# Design review: a minibinder against a dynein motor domain

The starting design was a 64-residue minibinder that laid two helices against part of a eukaryotic protein containing the dynein heavy chain hydrolytic ATP-binding motor region.

Target: MRRTNRLITKEAIYFYNHRKTRVDWMLDYQGMVVLAANQVWWTWEVEDVFKRMSQGEKQALKQYAKKMHKLIDDLVRRITQPLKKNDRRKINTVLIIDVHARDIVDTFVRDSITDAREFEWESQLRFYWVKEPDELFVRQCSAQFSYGYEYMGLNGRLVITPLTDRIYLTLTQVL

Starting design: GMSEARRQHKIAKARRYIAQYEAKIARAEAQDPDDEEDRAERRFRLARLRNMLEFLRKFLARLQ

This is the structural model for those sequences.
């Protein structure tokens, strides 16, 4: 039975924390799957931080920012070691996305953004695996879109930038 | 539970964002691209900006 990009992405989301290192996990999946699953985990982790802060953990946001800085340092260190050409490209792509995500979280620390309902979070492209109907959705403010897996693999049009306007434009064209 | 000072800070911030997005929309509406590809990009950019502005206006209304 052929696996679909949807099912492979669901698997990658599930196994995110089931490898020795995050880099080992990234090397087990194609780049487009890694990018989607990485965004789902970033969304979940940021929202978990906001929930923990509402429950009295006042340092949770700062601690998460430090975790993101460390994750980026780990990627930088790994790309200075031997890698296959396509693996290096994949890690560099994730690094660019992680730097953008880290900068967003650093802004939340600086500006005391501590609630998931604030515009600074709601305006981000937020990735959710929704059990019913068992699919990946992207949300931004009041808009929701089904994730278009074919864009990430069909024509190589994923734009690797810290600015997400191209990705957003591509996603809204599916709807 | 939010303090009055924090609520007023959020109101002021929301109003600044609203002004910023209104300006971005006005600039995008003033463009007159010749190319259909550029016109399509403008339409999608406007849809995104309007969605964000609608969110901000609802958010501000809930604070007041």

Binder residues Y17 and Y21 on helix 1 and M52, F55 and L56 on helix 2 gathered around target F119. Nearby, K13 formed salt bridges with target E118 and E120, and Y17 hydrogen-bonded to E120. Along helix 2, N51 hydrogen-bonded to target S142 and the Q140 backbone, R48 paired with target D165 and leaned on Y168, and F44 rested against target Q173. Throughout, residues numbered above 100 belong to the target and the rest to the binder.

Every structure and effect described here was computed rather than measured. Each round was built on, and compared with, the best design so far, called the reference.

## Round 1: M2I, K13R and R48F

Together, M2I, K13R and R48F were expected to reduce affinity. Position 2 made no lasting contact, and R13 kept the lysine's salt bridges. F48 gave up the pairing with target D165 and lay against R166, L169 and Q173 in a shifted pose. The lost charge pair was a plausible cost, despite new hydrogen bonds elsewhere.

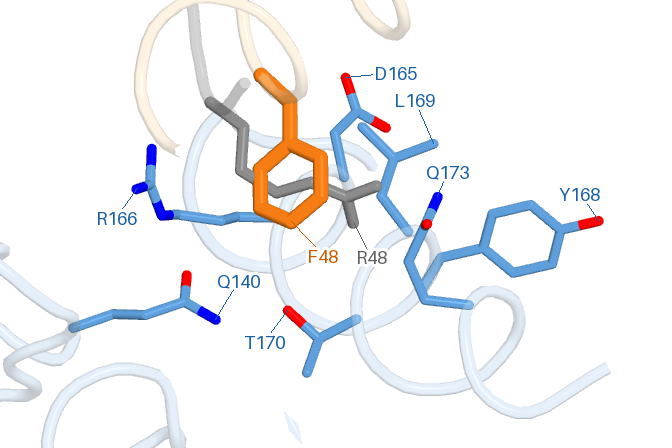
R48F, with the old side chain in gray, the new one in orange, and target residues including D165, R166 and L169 in blue. These views use one predicted model apiece and draw its polar contacts as dashes; the text follows the consensus of the predictions, so the two can differ.

## Round 2: F44D and N51Y

F44D with N51Y was expected to reduce affinity sharply. The variant could not be placed reliably, so only the old contacts offered clues. Aspartate removed the ring that had met target Q173, while tyrosine may have been too large to reproduce asparagine's hydrogen bonds to Q140 and S142.

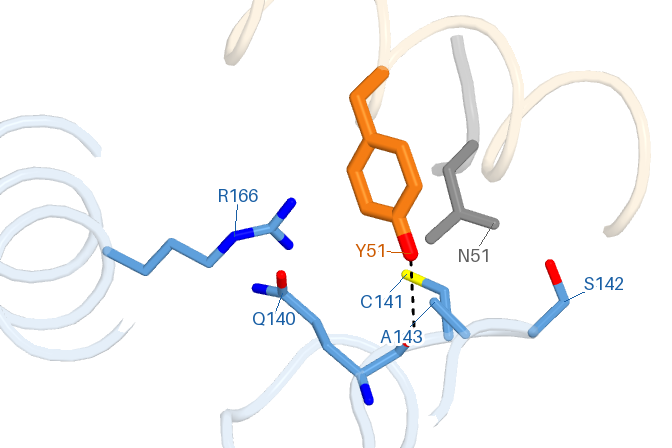
N51Y beside target Q140, C141 and S142.

## Round 3: Y17N, F44D and L56M

A large reduction in affinity was predicted for Y17N, F44D and L56M, and no dependable pose emerged. Y17 had covered target F119 and bonded to E120, L56 had also touched F119, and F44 had met Q173. Replacing aromatic rings with short polar groups probably cost buried surface, though no single substitution could be blamed.

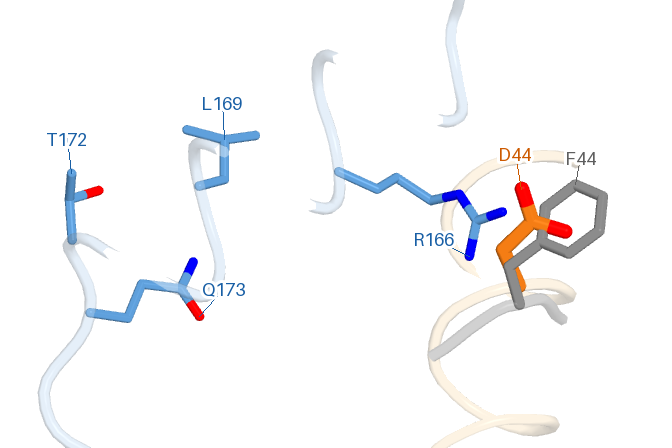
F44D near target L169, T172 and Q173.

## Round 4: Q8R, Q20I and R48M

Combining Q8R, Q20I and R48M was expected to reduce affinity. Positions 8 and 20 had no stable target partner before or after. The pose shifted, and M48 settled against target Q140, lacking the charge to pair with D165. Like round 1, this suggested that a hydrophobic contact was a poor exchange for that salt bridge.

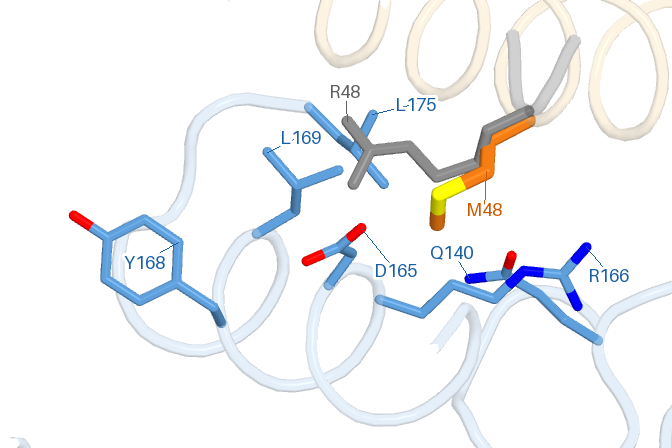
R48M among target Q140, D165 and Y168.

## Round 5: K13R and M52Y

K13R with M52Y left predicted affinity about the same and was not kept. R13 retained the salt bridges to target E118 and E120. In a shifted pose, Y52 preserved methionine's contacts with F119 and Q140, reached S123 and C141, and hydrogen-bonded to Q140. The wider contact brought no net benefit, although the substitutions could have offset each other.

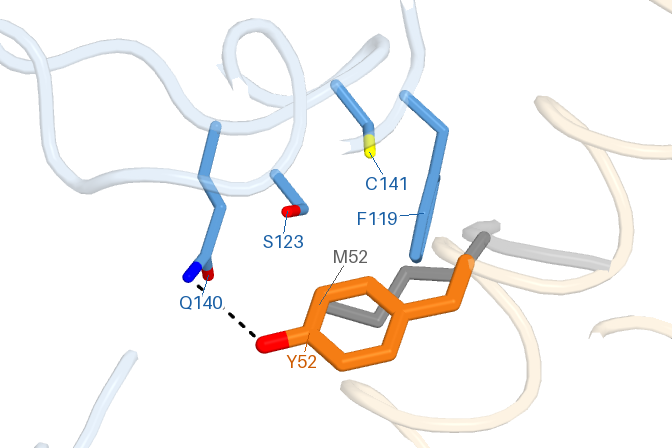
M52Y with target F119, S123, Q140 and C141.

## Round 6: K13E and E41D

The pair K13E and E41D was expected to reduce affinity greatly, and it left the binder's placement uncertain. E41 had made no consistent contact in the reference. The likelier cause was the charge reversal at position 13, which put a carboxylate where lysine had paired with target E118 and E120.

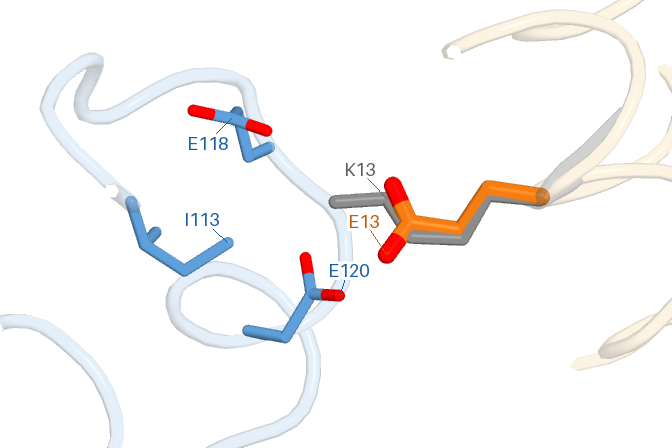
K13E laid onto the earlier design's pose, near target E118 and E120.

## Round 7: K10R and L56T

With K10R and L56T, predicted affinity was steeply reduced, and there was no trustworthy pose. K10 had only grazed target E118, and arginine preserved its charge. L56 had sat against F119, so the shorter, more polar threonine may have weakened the hydrophobic cover around that ring.

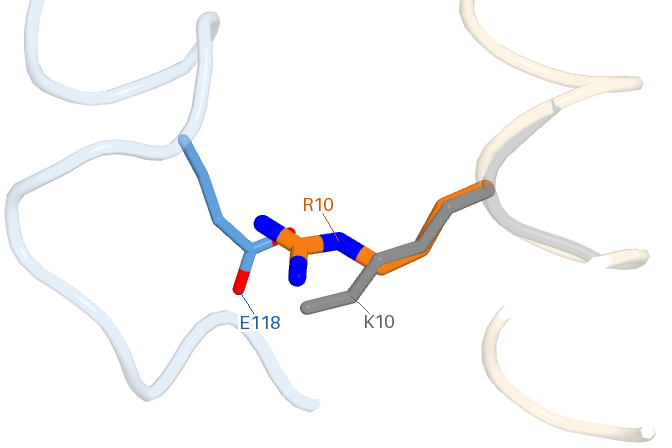
K10R laid onto the earlier design's pose, beside target E118.

## Round 8: A14T, A23G and A47F

Together, A14T, A23G and A47F were expected to enhance affinity. None of these alanines had engaged the target steadily, and neither did T14 or G23. F47, however, reached target A143 and F145, and binder F44 and R48 also gained contact with F145. Covering this nonpolar patch with a ring probably explained the gain, although A47F was not tested alone. All three substitutions entered the reference.

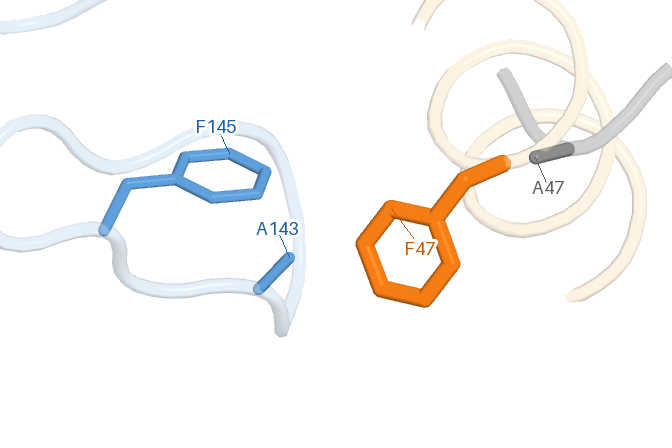
A47F with target A143 and F145.

## Round 9: K13R and D38T

Adding K13R and D38T was expected to reduce affinity. In the new reference K13 paired only with target E120, whereas R13 reached E118 as well and the pose shifted. Position 38 had no regular partner in either form. These contacts did not explain the loss.

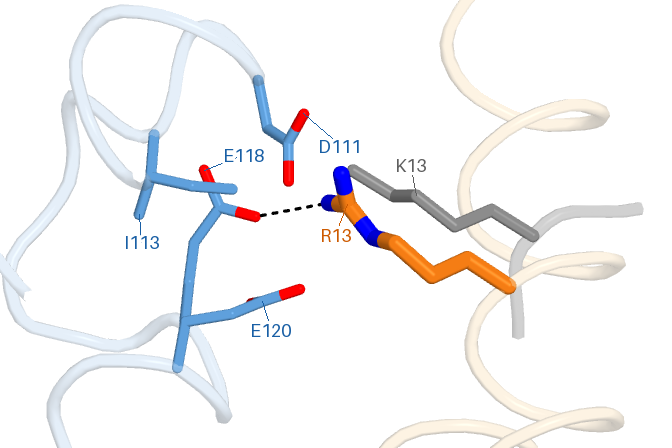
K13R near target I113, E118 and E120.

## Round 10: F47I and F55L

F47I and F55L were expected to reduce affinity severely. The binder adopted a different pose, in which I47 lost the contact with target A143 and F145. L55 still met F119 and C141 but exchanged E122 for Q140. Hydrophobicity alone seemed insufficient, and one or both sites may have needed phenylalanine's reach and flat face.

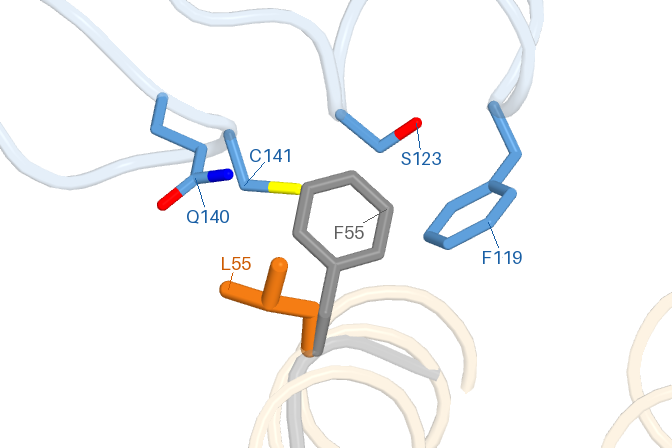
F55L near target F119, Q140 and C141, with the old binder laid onto the new pose.

## Round 11: Y21F and F55V

Much lower affinity was predicted for Y21F with F55V, and the complex could not be modelled with confidence. Both original rings had touched target F119, with F55 also spanning E122 and C141. Y21F removed only a hydroxyl, making the short, helix-disfavoring valine the stronger suspect.

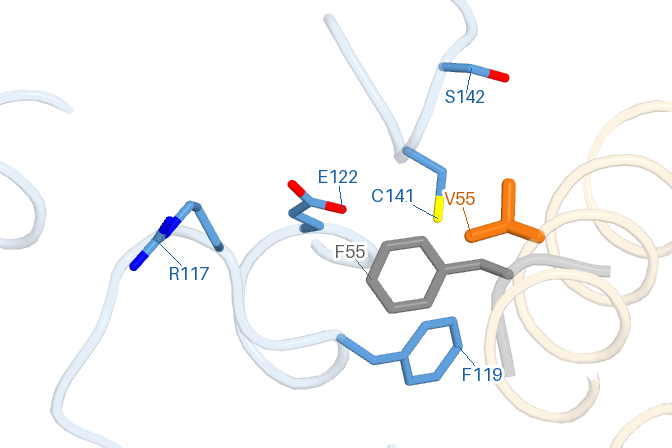
F55V with target F119, E122 and C141.

## Round 12: R45K and M52H

R45K with M52H was expected to reduce affinity substantially. Position 45 remained without a firm contact, and H52 touched target F119, Q140 and C141 just as methionine had. Binder F44 and R48 lost contact with F145. The polar imidazole may have fitted poorly here, but the contacts did not account for so large a drop.

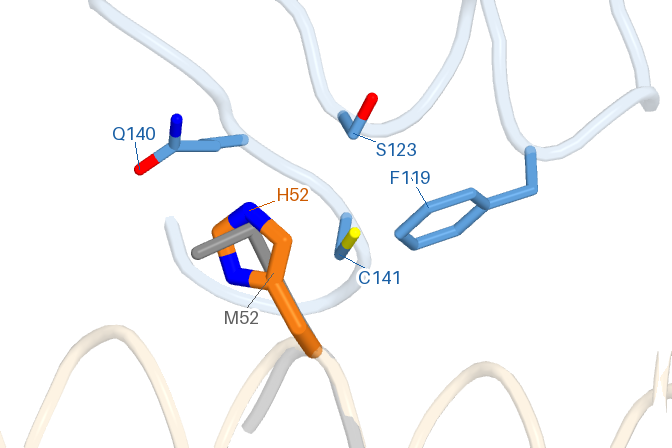
M52H among target F119, Q140 and C141.

## Round 13: Y21F, M52I and F55A

For Y21F, M52I and F55A, the expectation was greatly reduced affinity, with no reliable pose. All three positions had bordered target F119. Alanine removed the ring at 55, consistent with the earlier losses on shrinking that residue, though the branched isoleucine or the missing hydroxyl could also have contributed.

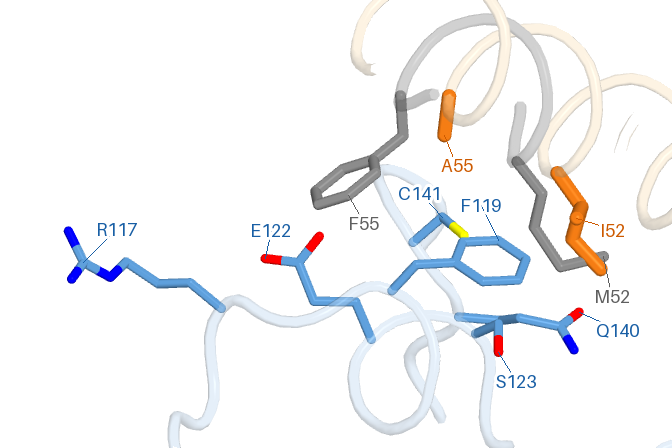
M52I and F55A near target F119, E122, Q140 and C141.

## Round 14: K13E and Y17K

K13E and Y17K were expected to reduce affinity. E13 placed a negative charge close to target E120, replacing a salt bridge. K17 stayed against F119 and formed its own salt bridge with E120 in place of tyrosine's hydrogen bond. That compensation may explain why the loss was milder than in round 6.

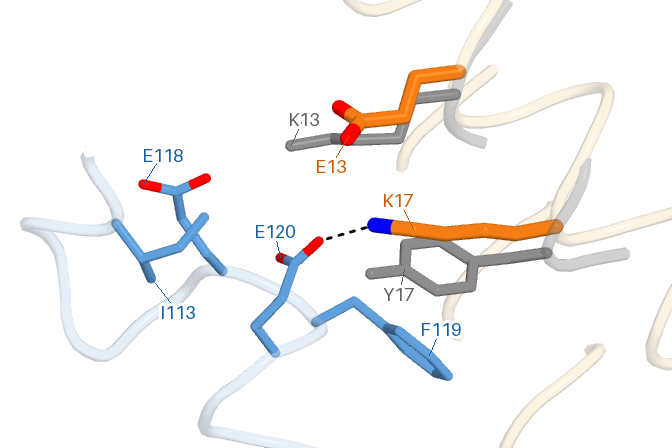
Y17K and K13E with target E118, F119 and E120.

## Round 15: A19V and M52S

A19V with M52S was expected to enhance affinity, and both were carried into the reference. Position 19 had no persistent contact either way. S52 still touched target F119, let go of C141 and hydrogen-bonded to Q140. Binder N51 and the R48 backbone also gained hydrogen bonds to Q140, while F44 and R48 left F145. The small serine may have made room for this network around the glutamine, which did not appear with the bulky tyrosine of round 5.

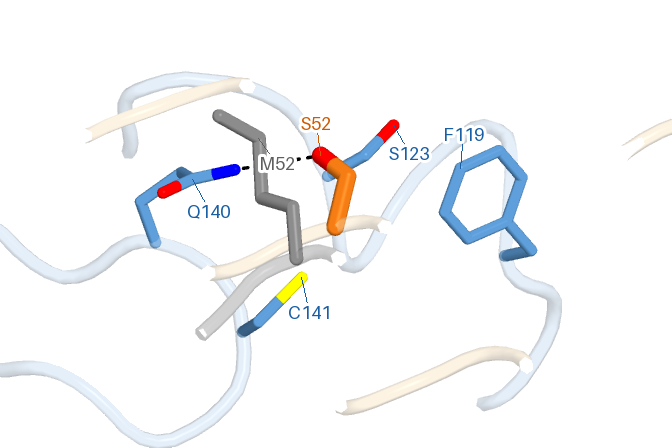
M52S beside target F119, S123, Q140 and C141.

## Round 16: R48H and L56Q

Introducing R48H and L56Q was expected to reduce affinity heavily, and no credible pose remained. R48 had engaged target Q140 and D165, and the shorter, mostly neutral histidine was unlikely to sustain the salt bridge. Glutamine put a polar amide where leucine had met F119. Either change could have been responsible.

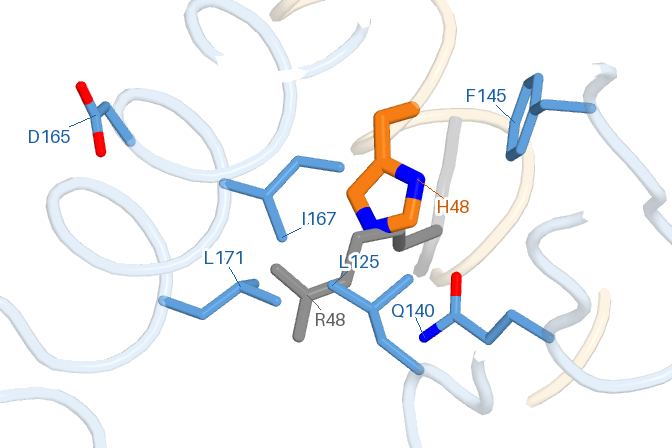
R48H near target Q140, F145 and D165.

## The resulting design

The best design was the round 15 reference, carrying A14T, A19V, A23G, A47F and M52S. Together these were expected to enhance affinity greatly over the start.

Final design: GMSEARRQHKIAKTRRYIVQYEGKIARAEAQDPDDEEDRAERRFRLFRLRNSLEFLRKFLARLQ

Its confidently predicted interface retained the cluster around target F119 and the hydrogen bonds to Q140. Binder F47 lay against target F145 and L175, and F44 against L125, L169 and L175. Binder E37 formed a salt bridge with target R166, while E41 touched I160 and sat close to the like-charged D165.

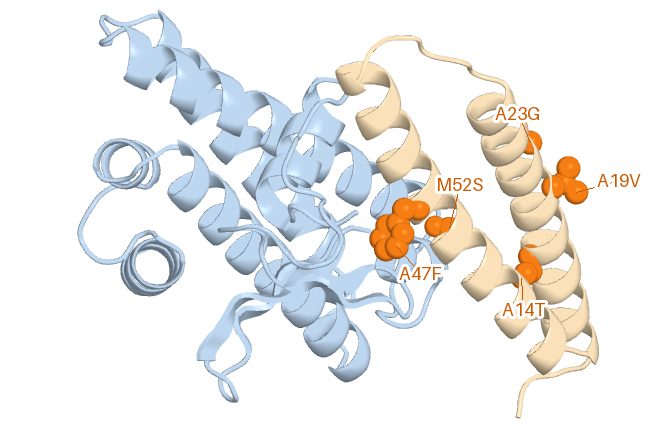
The final complex, with the target in pale blue, the binder in pale orange and side chains that differ from the start as orange spheres.

## What this target wants from a binder

The predictions favored a hydrophobic collar around target F119, with aromatic residues at binder positions 17, 21 and 55 and leucine at 56. They also favored phenylalanines at 44 and 47 over the nonpolar surface around F145, L169 and L175. Between these patches, a small hydrogen-bonding residue at 52 and asparagine at 51 suited Q140, while lysine at 13 and arginine at 48 matched the acidic E120 and D165.

Designs fared worse in the predictions when they shrank F55, made position 56 polar, placed an acid at 13 or 44, or replaced R48. Larger side chains with extra contacts, such as R13 or Y52, brought no predicted advantage. Because every round combined substitutions, each of these preferences remained an inference about the individual position.